Client: The target is Endonuclease VII from an unclassified Emalynvirus, possibly just one domain: MTPTLCKCGCGKEAVSKHKGRRQAVYASRECYDRRRVKSGPRCGHDPRWHRSQKCGLCSRARRFARLYGIDPEKVLALPNPVFCLICGADFDLDHPPCLDHDHGTKRLRGWLCNRCNAGIAMFDDEPDRLMNAAEYVARSHWGTKTEVPGDTVVSPVELRRWLSVRA

The starting nanobody, numbered sequentially along its chain, is: EVQLQASGGGLVQAGGSLRLSCAASRSLSDFYRIGWYRQAPGKQRELVASIILGRTIYYPDSVKGRFAISRDNAENTVYLQMNSLKPEDTAVYYCNTSLTPNENFWGQGTQVTVSS

In silico complex, binder last:
Amino acid sequence: MTPTLCKCGCGKEAVSKHKGRRQAVYASRECYDRRRVKSGPRCGHDPRWHRSQKCGLCSRARRFARLYGIDPEKVLALPNPVFCLICGADFDLDHPPCLDHDHGTKRLRGWLCNRCNAGIAMFDDEPDRLMNAAEYVARSHWGTKTEVPGDTVVSPVELRRWLSVRA
Amino acid sequence: EVQLQASGGGLVQAGGSLRLSCAASRSLSDFYRIGWYRQAPGKQRELVASIILGRTIYYPDSVKGRFAISRDNAENTVYLQMNSLKPEDTAVYYCNTSLTPNENFWGQGTQVTVSS
Repeated sequence: MTPTLCKCGCGKEAVSKHKGRRQAVYASRECYDRRRVKSGPRCGHDPRWHRSQKCGLCSRARRFARLYGIDPEKVLALPNPVFCLICGADFDLDHPPCLDHDHGTKRLRGWLCNRCNAGIAMFDDEPDRLMNAAEYVARSHWGTKTEVPGDTVVSPVELRRWLSVRA
Repeated sequence: EVQLQASGGGLVQAGGSLRLSCAASRSLSDFYRIGWYRQAPGKQRELVASIILGRTIYYPDSVKGRFAISRDNAENTVYLQMNSLKPEDTAVYYCNTSLTPNENFWGQGTQVTVSS
């Protein structure tokens, strides 16, 4: 009886393989990962997206195409996602991209991280609401740095009331 | 095209500070994103700071609170202030810019070495 050796060339005995997958027989996950670098997916995406013989980015793009009813080849032809277009964070397997689209027109807008994608959705993707939220956050309405609320459009009467004799 | 020149690297003791500079050949307001990356031997290049549209700043948790990205539009220069440096910060540091999400340009790297 001759044991099957690991395909990575380490000399160790190969271990079991997953049902329904035609993976090469390897001694460990580390051995498999080492071999994968040499014979991984042919999609052209950065190896950081590859696990086993699959590209996580290709998989994700095909899932988005299915969700949006778009030709998968059109989604795969989009520019590779590198960073979130809102916050600037890089994508990776732990921080994967979301393909953002306009729900009404179905037009694709770009690649966002999960947090930014969910964030704009909470404002119903409405630019005016997002602008109001940004302005709200930027102003110290009742902040600790002033005794009077900071508002550049405060009426003269309102301003006098806030400024009266509390200094 | 875009030319980027990073400088300011060197040897520093743990706990020390360095400021890196990246001079760009064109106005910084032309870029959608400006970023700093680092690459240690045997590791993948990783983002350590970025600015989107001149206003939104991102830091990964590994450097948040210790590193600060800034810019001088008059000098077309981007800075990375690195404080409380650790031996794990030892790497070649690169600046990167994107005119659009698809047009990326890289500068020459500058070595930062943090000794214990």

Where does it sit?

Consultant: On the target's loop from P79 to D90, near W111 in a strand. The nanobody's Y32, R33, I52 and S98 gather around target F83. Y32 hydrogen-bonds to the target backbone at L85, and R33 and S50 do so at G88, while R33 also forms a salt bridge with target D90. All structures and outcomes here are computed, so real binding may differ.

Client: True or false: Y32F/T56S/N102M changes binding very little.

Consultant: False; predicted binding deteriorates sharply, and no reliable pose emerges. Y32F removes the hydroxyl that probably bonds to target L85, but the other mutations also alter residues touching the target, at C87 and P79, so blame is uncertain.

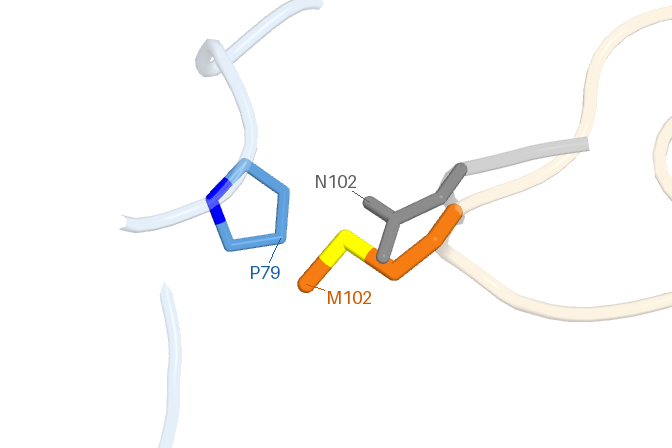
N102M overlaid on the starting pose near target P79, with the old side chain gray, the new orange and the target blue. Throughout, dashed lines are the polar contacts of just the one model drawn; the text counts only contacts that most of the models share.

Client: Does the nanobody attach better after I57T/P101N/N102F?

Consultant: Yes, it is predicted to attach better, and this becomes the baseline. In CDR3, N102 met only target P79, whereas F102 lies against P79 through F83, L85 and W111. Covering this largely hydrophobic patch with a ring plausibly drives the gain, though N101 also shifts from target L85 to P79, and T57 brushes C87.

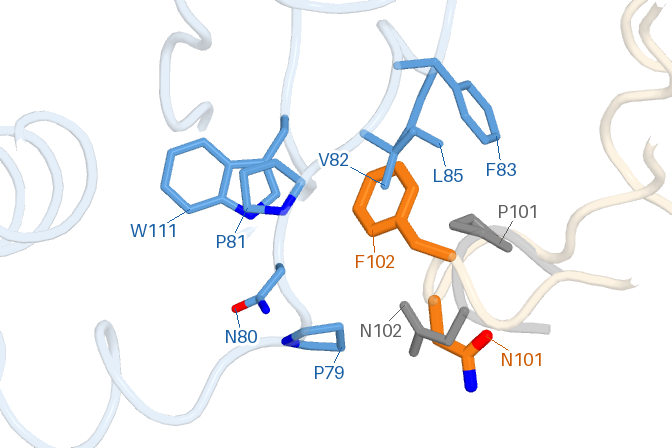
N102F and P101N beside target P79, F83, L85 and W111.

Client: Is I52Y/N101W/F102T a gain-of-binding variant?

Consultant: No, the model expects a large loss and cannot place it confidently. Threonine gives up the ring at 102, while tyrosine may crowd the spot where I52 meets target F83, L85 and G88.

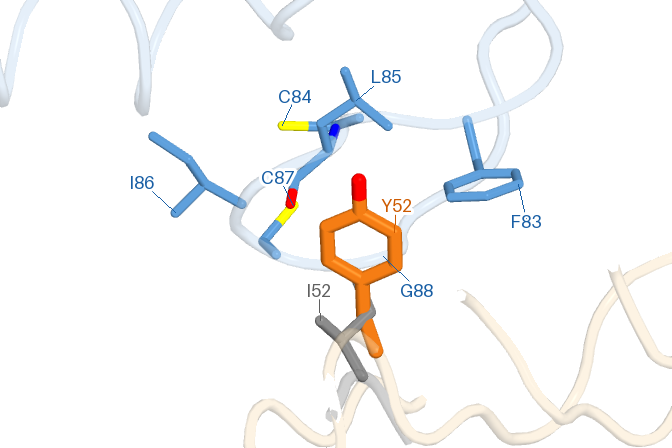
I52Y overlaid on the baseline pose near target F83, L85 and G88.

Client: True or false: T56S/T57R/N101D makes little difference.

Consultant: False; computed binding deteriorates. D101 leaves target P79 and only grazes F83 and L85, and the nanobody's I52 loses L85. A charge beside that nonpolar surface may be unwelcome, though it is not tested alone.

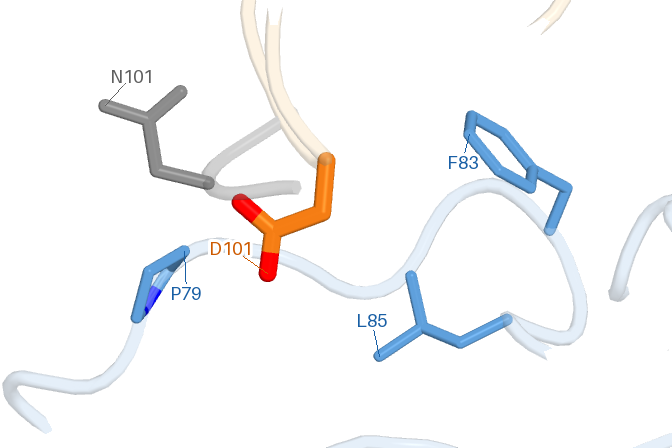
N101D near target P79, F83 and L85.

Client: Does it attach better with S50N/Y58F/F102Y?

Consultant: No, about as before in the prediction, so the baseline stays. N50 keeps the bond to target G88, and F58 still rests on G88 and A89. Y102 covers the same patch and adds a hydrogen bond to the target's F83 backbone, while a few packing contacts elsewhere disappear.

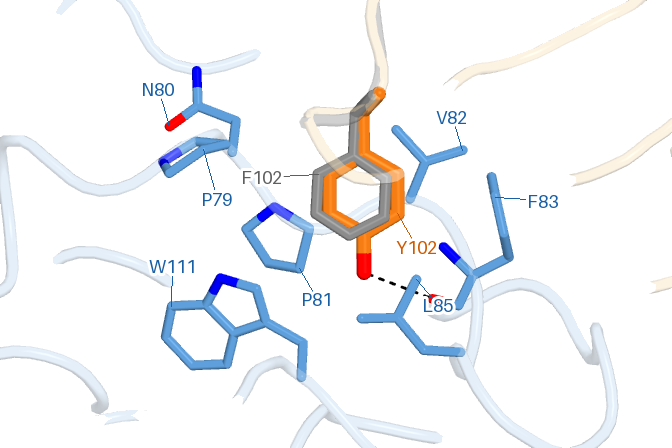
F102Y among target P79, F83, L85 and W111.

Client: Does Y32F/S50I/Y58I count as a gain of binding?

Consultant: No, it loses heavily in the model, with no dependable pose. The side chains of F32 and I50 cannot hydrogen-bond, which likely forfeits anchors on the target backbone at L85 and G88.

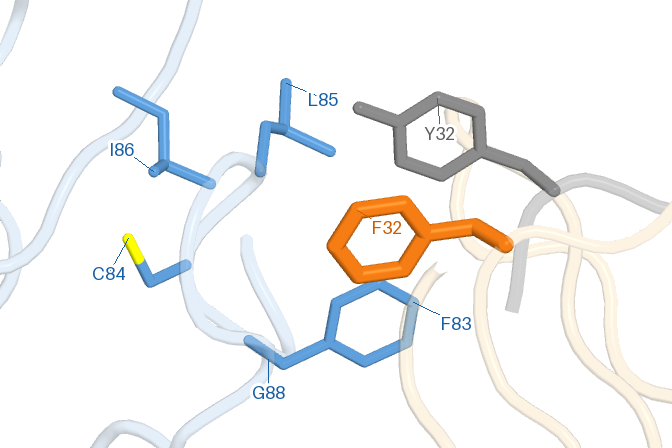
Y32F near target F83 and L85.

Client: True or false: I52L/T100E/N104Q leaves binding much the same.

Consultant: False; predicted binding improves, making this the baseline. In CDR2, L52 keeps target F83 and G88 and trades L85 for I86 and C87, perhaps because leucine branches farther from the backbone. E100 and Q104 only skim target L85 and V82, and some other contacts vanish, so the source of the gain is unclear.

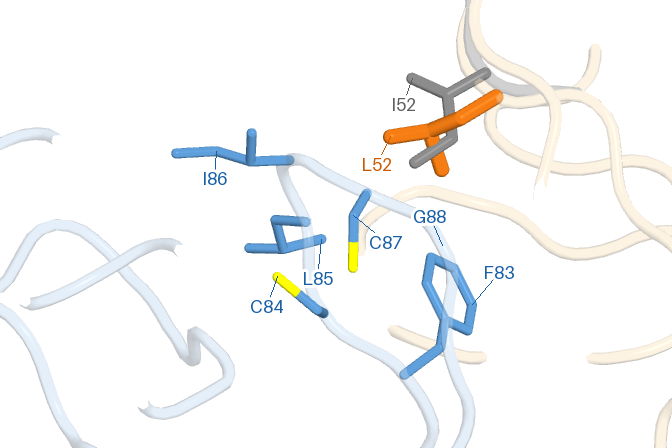
I52L beside target F83, I86, C87 and G88.

Client: Is attachment better after Y32K/R33P/L52V?

Consultant: No, it is expected to attach far less well, and no pose is trustworthy. Both CDR1 residues that grip target F83 are replaced, and proline cannot supply arginine's salt bridge to target D90.

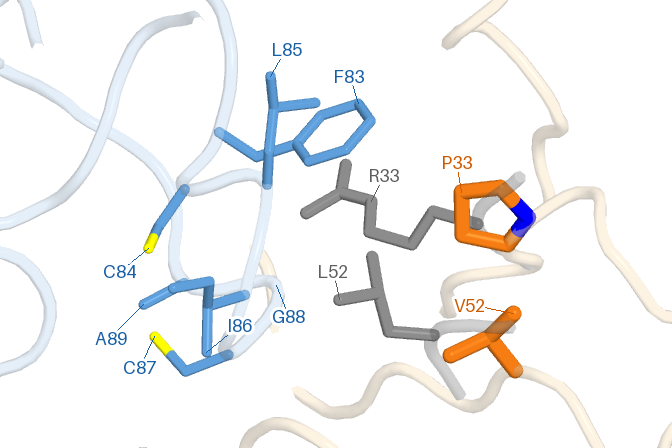
L52V and R33P overlaid on the baseline pose near target F83 and G88.

Client: Should R33I/S50Y/F102P be considered a gain?

Consultant: No, predicted binding drops steeply, without a credible pose. The charge facing target D90 and the aromatic ring at 102 both go, and tyrosine may be too large for serine's place beside target G88.

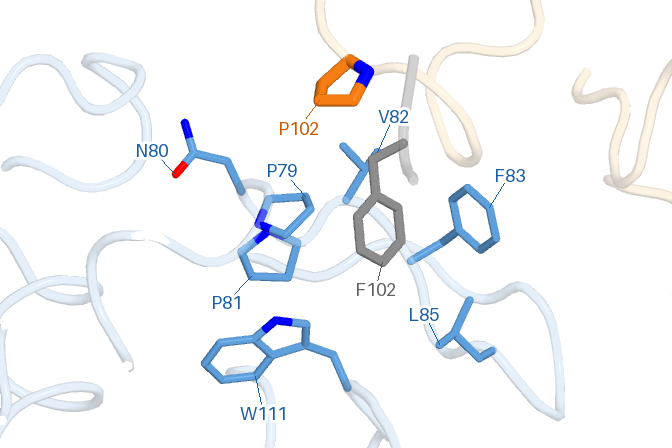
F102P overlaid on the baseline pose near target P79, F83 and W111.

Client: True or false: T56A/N101I/F102S hardly affects binding.

Consultant: False; modelled binding weakens. S102 merely brushes target P79, abandoning the patch phenylalanine covered. I101 now leans on target L85, apparently too little to compensate.

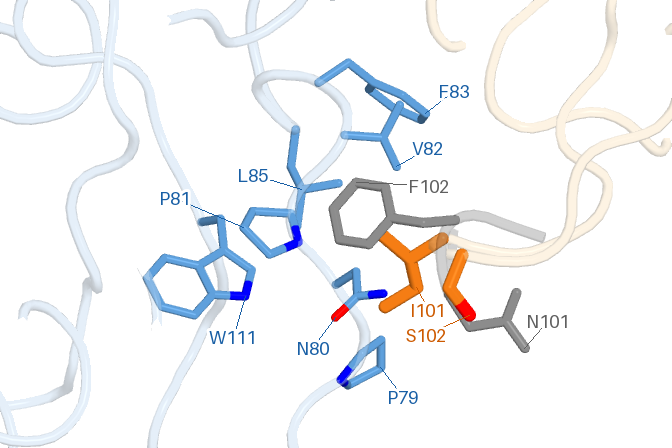
F102S and N101I near target P79, L85 and W111.

Client: Does L52I/Y58R/F102L make it attach better?

Consultant: No, less well by prediction. L102 retains only target P79 and F83, suggesting that a smaller hydrophobic side chain cannot span the patch. I52 and R58 both keep the old contacts and extend them, but the nanobody's S50 loses its bond to target G88, which may also matter.

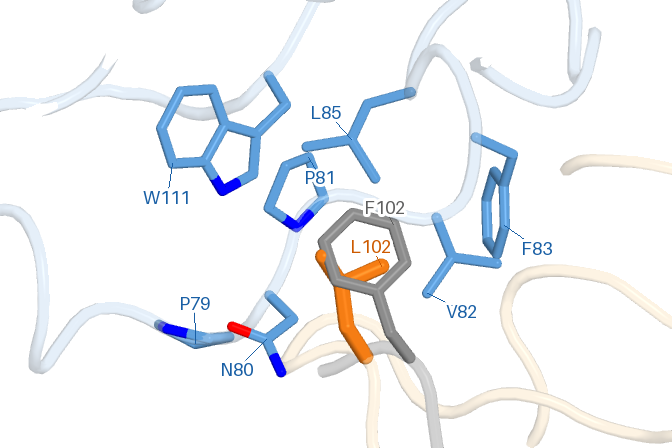
F102L near target P79, F83 and W111.

Client: Is I34S/S98A/L99G a gain-of-binding variant?

Consultant: No, expected binding is neutral, and the baseline stands. A98 sits against target F83 as serine did, so the hydroxyl seems dispensable. Position 99 stays peripheral, and 34 makes no lasting target contact either way.

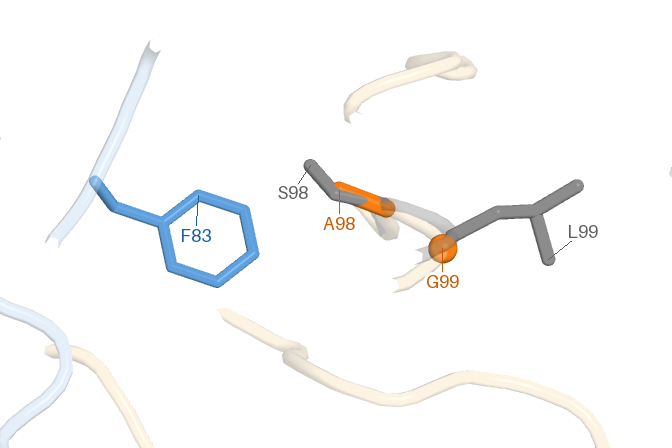
S98A and L99G near target F83, with the old nanobody overlaid on the new pose.

Client: True or false: L52I/L99V/F102Y changes binding very little.

Consultant: True in the prediction, so nothing carries forward. Y102 again covers the patch and bonds to the target's F83 backbone. I52 lets go of target I86 and C87, which that bond might offset, and V99 stays marginal.

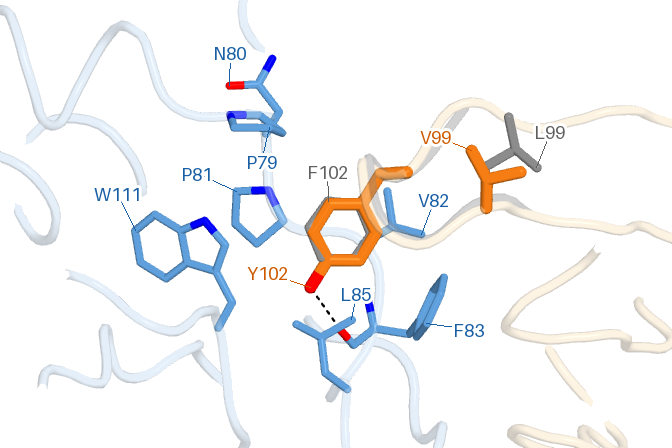
F102Y and L99V near target P79, F83 and W111.

Client: Does it attach better after R33Y/L52Y/Y58V?

Consultant: No, far less well in the model, which finds no convincing pose. Y33 lacks the charge to pair with target D90, Y52 may again be too bulky, and V58 removes the ring lying on target A89.

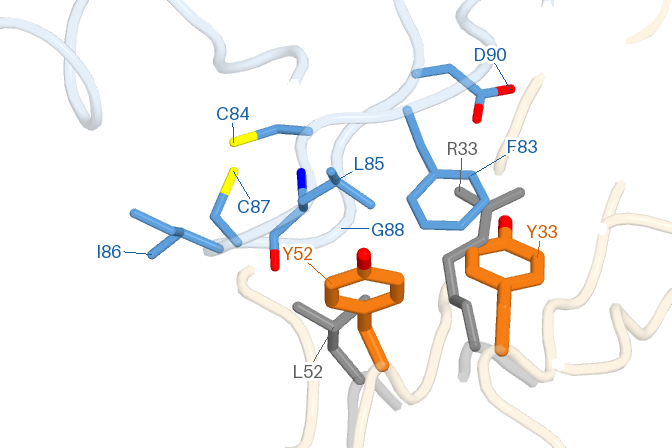
L52Y and R33Y overlaid on the baseline pose near target F83, G88 and D90.

Client: Would you call Y32A/L52I/F102T a gain of binding?

Consultant: No, it is a large predicted loss. A32 loses the hydrogen bond to target L85 and scarcely reaches it or F83, while T102 meets only P79 and N80. The nanobody's N101 gains hydrogen bonds to the target backbone at V82 and F83, but these apparently cannot replace the missing rings.

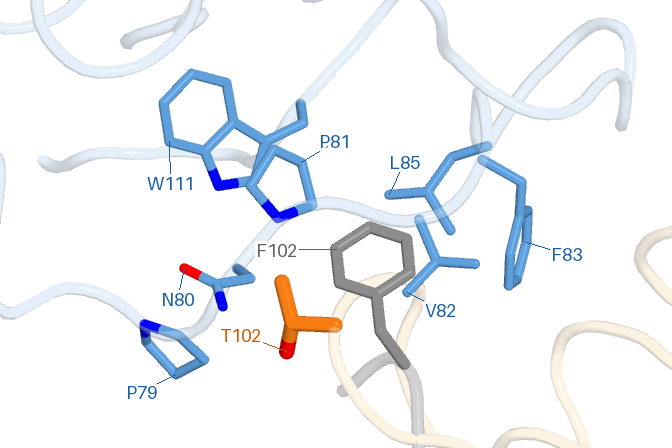
F102T near target P79, N80 and W111.

Client: True or false: R33D/L52S/Q104F has little effect on binding.

Consultant: False; computed binding falls sharply, with no reliable pose. D33 would probably repel target D90, and serine offers little of leucine's nonpolar surface against target F83 and I86.

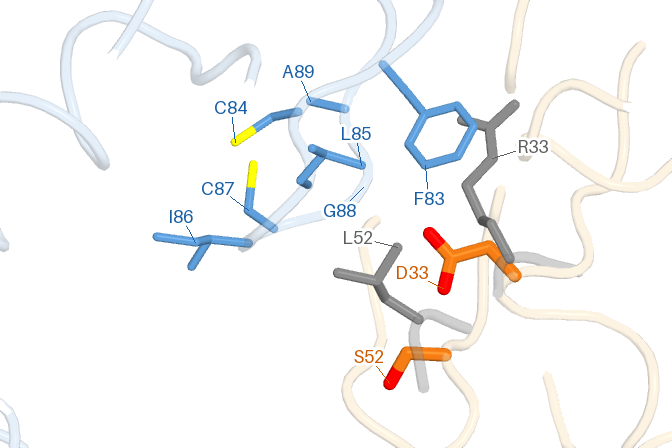
L52S and R33D overlaid on the baseline pose near target F83, I86 and G88.

Client: Which design comes out best overall?

Consultant: The one combining I57T/P101N/N102F with I52L/T100E/N104Q. It is predicted to bind far better than the start, with moderate confidence in its interface: EVQLQASGGGLVQAGGSLRLSCAASRSLSDFYRIGWYRQAPGKQRELVASILLGRTTYYPDSVKGRFAISRDNAENTVYLQMNSLKPEDTAVYYCNTSLENFEQFWGQGTQVTVSS

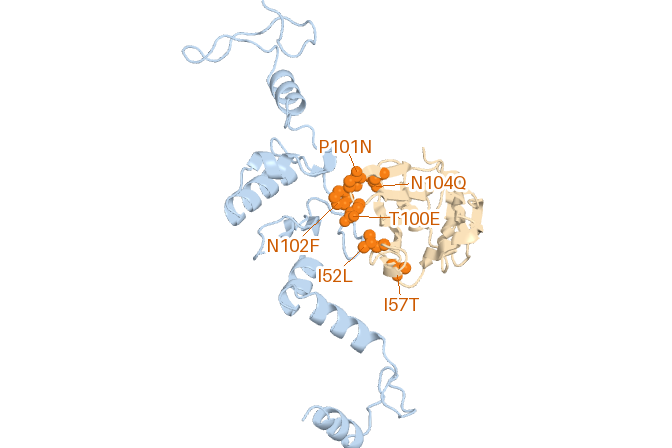
The whole final complex, with the target pale blue, the nanobody pale orange and mutated side chains as orange spheres.

Client: So what does this target want from a binder?

Consultant: The predictions favor nonpolar packing around target F83, edged with polar anchors. On the nanobody, that means phenylalanine or tyrosine at 102 to span the patch from P79 to W111, leucine or isoleucine at 52, and a small residue at 98. They favor keeping Y32 for the target's L85 backbone, R33 for G88 and D90, a small hydrogen-bonding residue at 50, and a ring at 58 against A89. Framework Y37 and L47, never varied, also meet target D90.

They disfavor replacing Y32 or R33, shrinking 102, or putting bulky rings at 50 or 52. Since every round combines mutations, these preferences remain inferences.